Engineer: How does an antibody grip a site where loops and helices mix greasy side chains with polar and charged ones, which give up water reluctantly? The target is the NlpC/P60 domain of tail tip assembly protein K from an Escherichia phage.

Target sequence: VSWPEGDLRTIQPRGELPLLERPFVLGHFDCWGLVMSYFRQTHGIELHDYRVDYPWWENSYPDNFYQDCWYECGFREFDGPPQEGDLVIMQVQADKWNHAGILLEGNMLLHHLYGHLSQRVPYGGYWQERTMKIVRYK

Starting Fv: VH: EVQLVESGAEVKKPGSSVKVSCKASGYTFTNYIFHWVRQAPGQGLEWMGGILLLYGSAYYAQKFQGRVTITADESTSTAYMELSSLRSEDTAVYYCARSEFLSDEYLDVWGQGTTVTVSS VL: QSALTQPASVSGSLGQSVTISCTGTSSDVGRLRYVSWYQQHPGKAPNLMIYESNRASGVSNRFSGSKSGNTASLTISGLQAEDEADYYCSSLARNDLQVFGGGTKLTVL

The predicted pose of the binder on its target:
Amino acid sequence: VSWPEGDLRTIQPRGELPLLERPFVLGHFDCWGLVMSYFRQTHGIELHDYRVDYPWWENSYPDNFYQDCWYECGFREFDGPPQEGDLVIMQVQADKWNHAGILLEGNMLLHHLYGHLSQRVPYGGYWQERTMKIVRYK
Amino acid sequence: EVQLVESGAEVKKPGSSVKVSCKASGYTFTNYIFHWVRQAPGQGLEWMGGILLLYGSAYYAQKFQGRVTITADESTSTAYMELSSLRSEDTAVYYCARSEFLSDEYLDVWGQGTTVTVSS
Amino acid sequence: QSALTQPASVSGSLGQSVTISCTGTSSDVGRLRYVSWYQQHPGKAPNLMIYESNRASGVSNRFSGSKSGNTASLTISGLQAEDEADYYCSSLARNDLQVFGGGTKLTVL
């Protein structure tokens, strides 16, 4: 692979972009889209695509994807401490479980917050306080 | 300087609805949450719910779940609170207030209050 | 009934110090996180005075806040006539729900 001339990765349309600094696009590059990309890129696992192009977390919508769907998606509760690759499900300024991210080495959280670039942040404090459940892919 | 300006006083009959607006002037790109807090005559402050303006997501105190609807129009930096099935005990001053998202959630700016009177 | 308990009233003479307590009594508020204090004069909107141990912009250094365990305290030293007001504490419960204490009326004698 040569760079920068003729590098086909530069022109490929797929969601194989790097995990960091993604622009937020609901239904495409969003919170769940980042989780899907993590598992595809790091483990070769294709998670079910729950992305929708409407703000499902708003009270007017019946959807509650993170609370209702983690089990059928292949995640399970576990004993013992959280580890790298665990799914962190959060409730942030909302009545629903509206946010998710992936725990990384060094107690970092990989996540994609609405209206922000995807990023890696310290997990402790703010995000840990808003965690509703941590689950592990089986 | 950020100010919150609420809509004017309302007199309502039992069973009806009221919708109060709260417009932020001097708005910046700082992410913030609009909160609604009411105070019945001679009583304390009671938090009703809030809305994260950027997301349009609202969350409510259990007491008001199902009766209150909080919405926002980000293009005008305006939040709305609608309270339905009004009763005489809903007579109160309704304040909007602001906190910054991703902060420690203190209410640093308050509106002037909107008096809602529910009488037959 | 509020999950944050404040005394209904406190009083003090000009120049004295008073302390207003705010105690979290349920799992809903946890260990009193993100505590803030508001002053409200009759007929006026509340005004933020203290958040955690910090004073809001423009607030006199006569006001200070502290927290120990499940109890937060607002201390007002050198009482002045204009300090006569209602004071409310607030804390975040789980799920980012805001909770207010019942309020404390401060009378300056």

Analyst: Every structure and binding outcome here is predicted, not measured. Numbering is sequential along each chain. Binder residues carry VH or VL, and all others are the target's. Each trial is compared with the reference, the best design so far.

Engineer: Should VH S57K with VH Y59E be considered a gain-of-binding variant?

Analyst: No, predicted binding falls sharply. In the reference, VH S57 hydrogen-bonds to the backbone of target Q93, while VH Y59 bonds to Q93 and lies against Q93, A94 and D95. The variant has no reliable pose. Charged replacements probably suit this loop poorly, though their effects can't be separated.

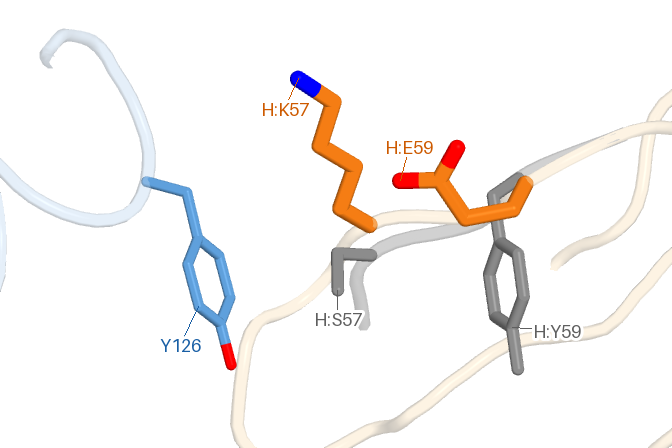
VH S57K and VH Y59E with target Y126, the old binder laid onto the new pose; old side chains are gray, new ones orange and target residues blue. Each close-up shows one of several predicted models, with close polar atoms joined by dashes; the text counts only contacts that most of the models share.

Engineer: Do VH A58P and VH S103K leave binding intact?

Analyst: No, they impair modelled binding. VH A58 only grazes N59, A94 and D95, as VH S103 does Y126. With no trustworthy new pose, those faint contacts don't explain the loss.

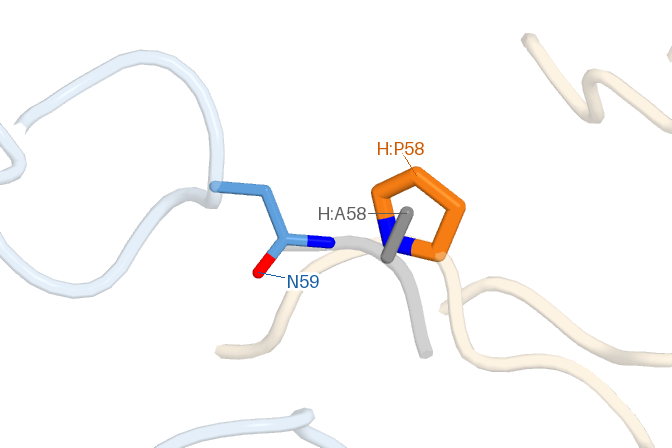
VH A58P with target N59.

Engineer: Would VH S103K with VH E105Y be an affinity-maturing change?

Analyst: No, it severely erodes predicted affinity. VH E105 hydrogen-bonds to Q93 in the reference, and the variant can't be placed confidently. Tyrosine may be too bulky to keep that bond, but the lysine near Y126 could also contribute.

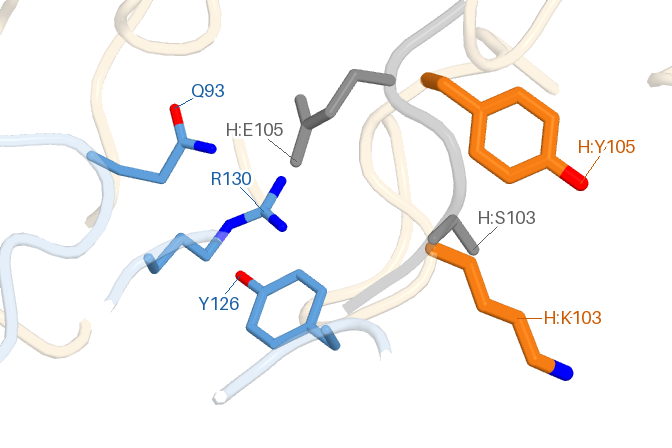
VH S103K and VH E105Y with target Q93, Y126 and R130.

Engineer: Does VH L102P disrupt association with the target?

Analyst: Yes, computed association is disrupted. The leucine rests on L113, Y126 and W127, and the proline variant yields no dependable pose. This particular reference may rely on that hydrophobic packing.

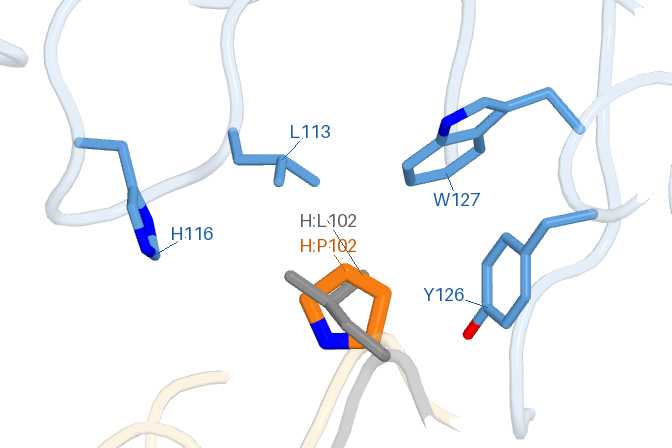
VH L102P with target L113, H116, Y126 and W127.

Engineer: Is VH F101P with VL N95G a gain-of-binding variant?

Analyst: No, a large loss is predicted. VH F101 covers V92, Q93 and L113, and VL N95 touches Q91. The new pose is uncertain. Removing the aromatic ring plausibly costs nonpolar contact, and either swap could reshape its loop.

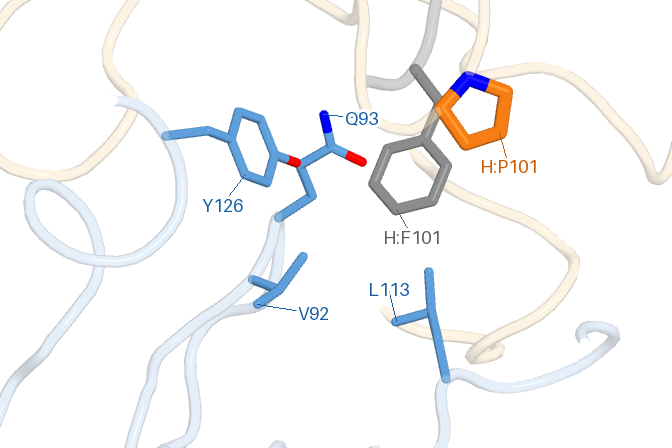
VH F101P with target V92, Q93, L113 and Y126.

Engineer: Does VH A58T alone leave binding intact?

Analyst: No, it badly impairs predicted binding. The alanine merely brushes N59, A94 and D95, and threonine gives no convincing pose, so contacts don't account for this. Perhaps the loop needs a small, unbranched residue to position its neighbours.

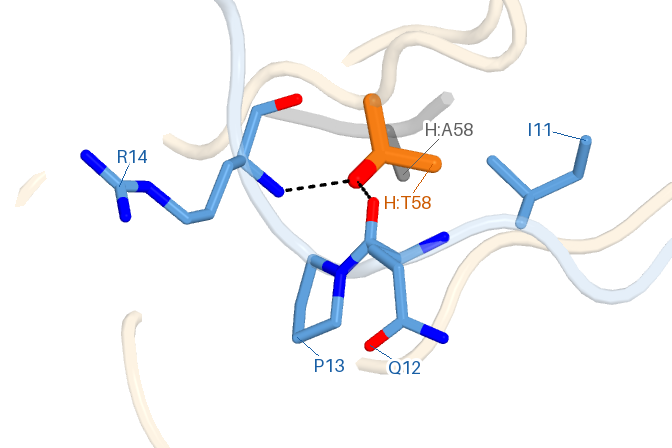
VH A58T with target I11, Q12, P13 and R14, the old binder laid onto the new pose.

Engineer: Would VH I33T with VH G56R count as affinity-maturing?

Analyst: Yes, modelled affinity matures, and this becomes the reference. Where isoleucine leans on Q93, VH T33 hydrogen-bonds to it. VH R56, like the glycine, hardly reaches E58. Elsewhere, VH F101 loses its packing with Q93, VH L102 leaves L113, and VL D96 loses its bond to the Q93 side chain. A hydroxyl partner for that amide may explain the gain, but neither swap is isolated.

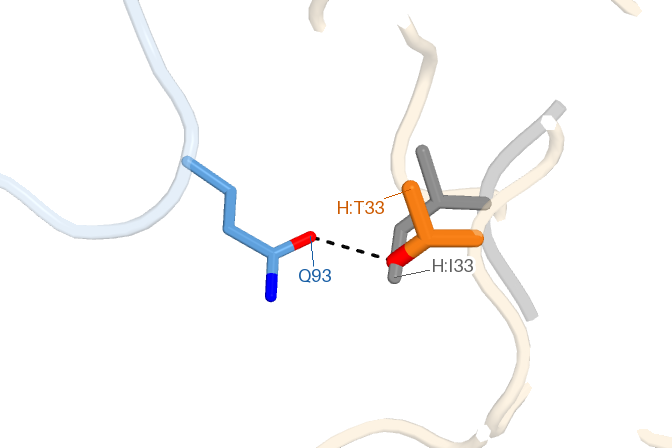
VH I33T with target Q93.

Engineer: Does VL N95L disrupt association?

Analyst: No, predicted association is about the same, so the reference stays. Contact with Q91 gives way to packing against M132. VH R56 settles against E58 and VL R33 against E129, while VH E105 loses a salt bridge to R130. These changes may cancel.

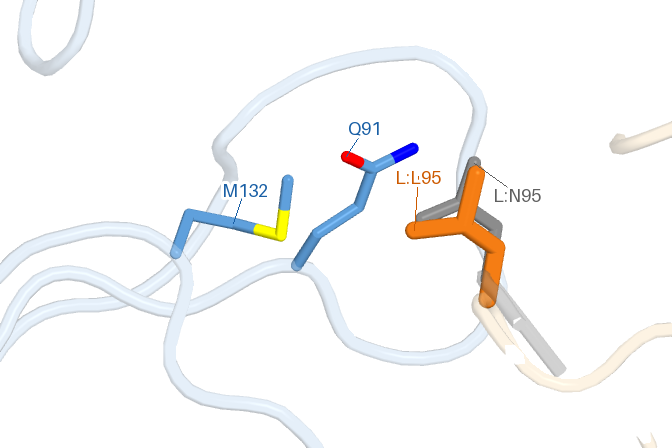
VL N95L with target Q91 and M132.

Engineer: Should VH S57I with VL R33F be considered a gain of binding?

Analyst: No, computed binding drops steeply, leaving no credible pose. The swaps remove the serine that bonds to the Q93 backbone and the arginine that pairs with E129. Any relief of repulsion between VL R33 and target R130 apparently fails to compensate.

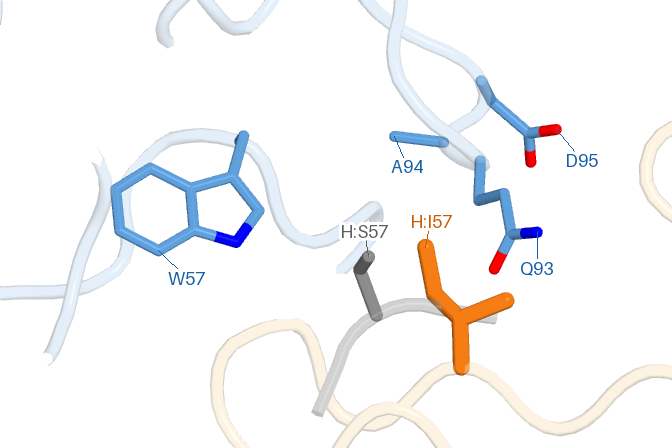
VH S57I with target W57, Q93, A94 and D95.

Engineer: Do VH Y55L and VH L102P leave binding intact?

Analyst: Yes, predicted binding is essentially untouched, and the reference stands. VH L55 keeps the backbone bond to W57 but loses tyrosine's packing on W57, L113 and Y114. Proline still meets Y126 and W127. VH R56 gains contact with E58 and a bond to Y114, VH F101 regains Q93, and the bridge from VH E105 to R130 goes. Proline may cost less now because VH L102 already lacks its L113 contact.

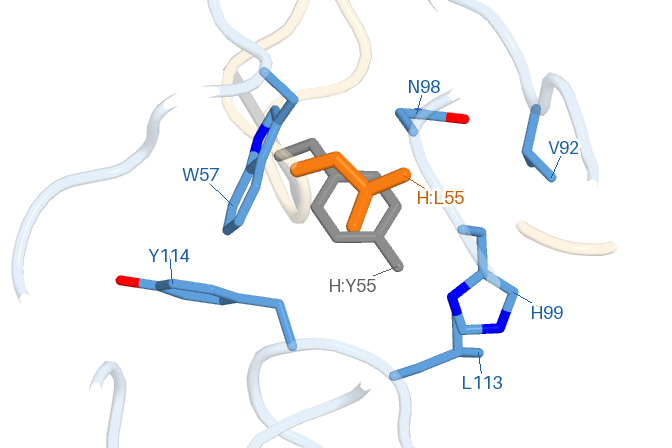
VH Y55L with target W57, V92, L113 and Y114.

Engineer: Would VH Y55L with VH L102E mature affinity?

Analyst: No, expected affinity stays flat, and the pair isn't kept. VH L55 holds the W57 backbone bond and packs against V92 and L113, giving up packing with W57 and Y114. Glutamate keeps the Y126 and W127 contacts and hydrogen-bonds to W127, perhaps offsetting the cost of burying charge. VH R56 adds packing with P55 and W57 and a backbone bond to W57.

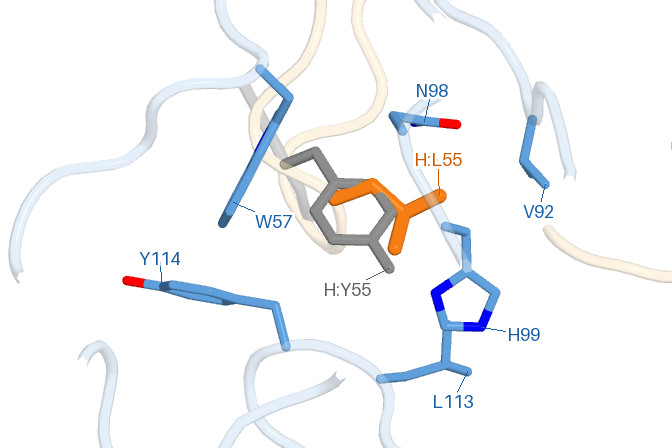
VH Y55L with target W57, V92, L113 and Y114.

Engineer: Do VH L54V and VH E105K disrupt association?

Analyst: Yes, modelled association weakens. Valine keeps leucine's contacts with Y114 and H116. Lysine forfeits glutamate's Q93 bond and R130 salt bridge, placing positive charge beside R130. VL R33 also loses its E129 bridge, although VH Y55 now reaches H99 and VH Y60 reaches N59. The charge reversal seems the likelier cause, but isn't tested alone.

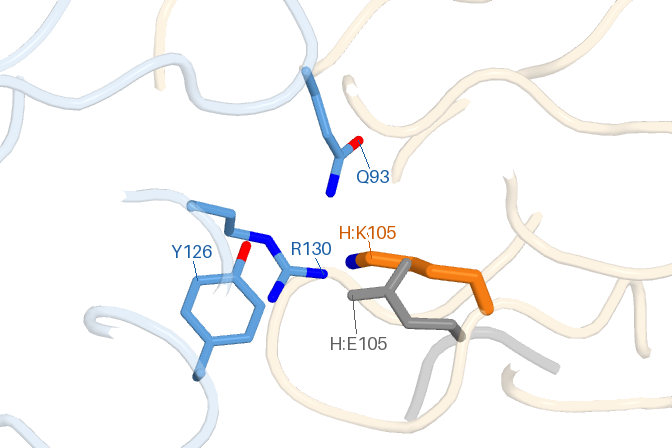
VH E105K with target Q93, Y126 and R130.

Engineer: Is VH Y55L by itself a gain-of-binding variant?

Analyst: Yes, it gains slightly in predicted binding and becomes the reference. Leucine retains the W57 backbone bond and the packing with W57 and Y114, while dropping L113. The ring seems dispensable, though the contacts don't explain an improvement.

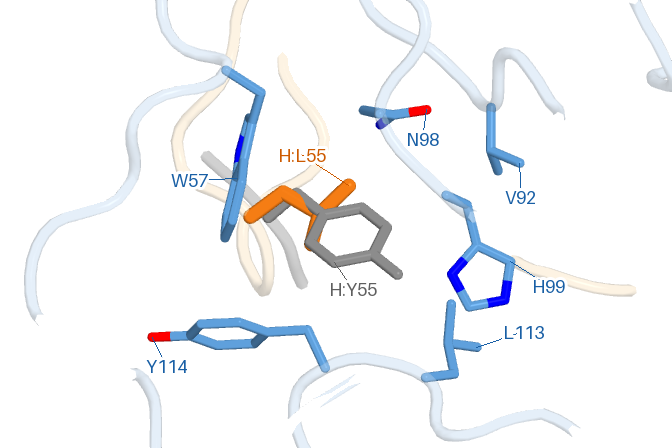
VH Y55L with target W57, V92, L113 and Y114.

Engineer: Do VH S57T and VL D96N leave binding intact?

Analyst: No, computed binding is greatly impaired. Both original residues bond to the Q93 backbone, and VL D96 also rests on Q93 and pairs with R130. No reliable pose emerges. Asparagine can't form that salt bridge, and threonine's extra methyl may crowd the loop, so either could be responsible.

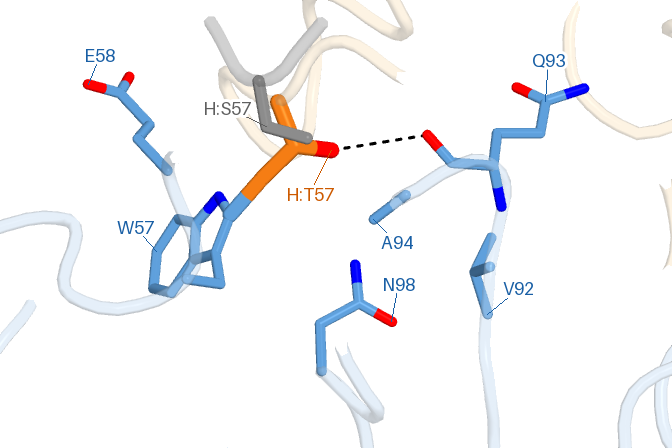
VH S57T with target W57, V92, Q93 and A94.

Engineer: Would VH L52N with VL Q98W be an affinity-maturing change?

Analyst: Yes, predicted affinity rises greatly, making this the reference. VH N52 hydrogen-bonds to Q93 where leucine only packs. VL position 98 makes no steady target contact before or after. VH L55 shifts from Y114 to V92 and L113, VH R56 gains a backbone bond to W57, and VH Y59 and VH E105 lose their Q93 bonds. Pairing amide with amide is a plausible benefit, but the tryptophan could help indirectly.

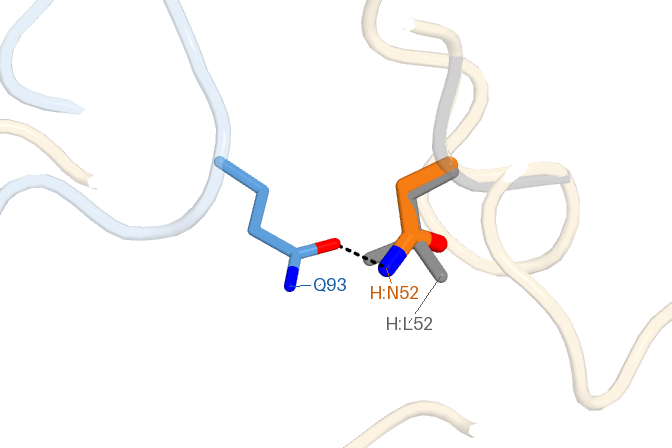
VH L52N with target Q93.

Engineer: Which design is best overall?

Analyst: That one, with far better predicted binding than the start. It carries VH I33T, VH L52N, VH Y55L and VH G56R, plus VL Q98W.

Final Fv: VH: EVQLVESGAEVKKPGSSVKVSCKASGYTFTNYTFHWVRQAPGQGLEWMGGINLLLRSAYYAQKFQGRVTITADESTSTAYMELSSLRSEDTAVYYCARSEFLSDEYLDVWGQGTTVTVSS VL: QSALTQPASVSGSLGQSVTISCTGTSSDVGRLRYVSWYQQHPGKAPNLMIYESNRASGVSNRFSGSKSGNTASLTISGLQAEDEADYYCSSLARNDLWVFGGGTKLTVL

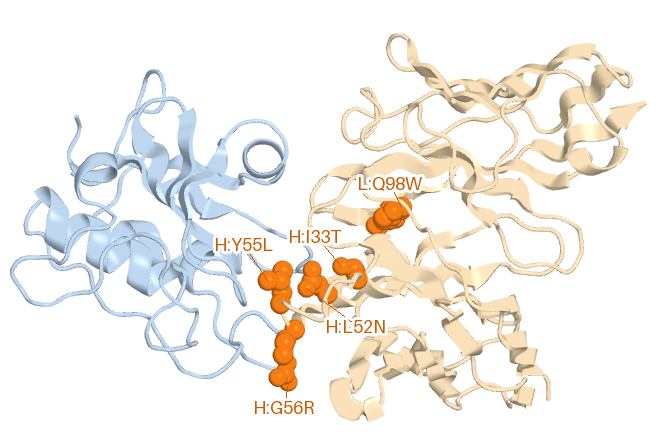
The whole final complex, target pale blue and binder pale orange, with side chains that differ from the start as orange spheres.

Engineer: What does this target want from a binder?

Analyst: The predictions favor compact polar partners around Q93: VH T33 and VH N52 for its side chain, VH S57 and VL D96 for its backbone. Nonpolar packing surrounds them, with VH L55 and VH F101 on V92 and L113, and VH Y59 on Q93 and A94. VH L102 covers Y126 and W127, though it tolerates replacement in some backgrounds. Charges should complement, with VH E105 and VL D96 facing R130, and VL R33 facing E129.

The predictions disfavor threonine at VH 58 and, on the evidence of paired swaps only, larger residues at VH 57, proline at VH 101, and removal of those complementary charges.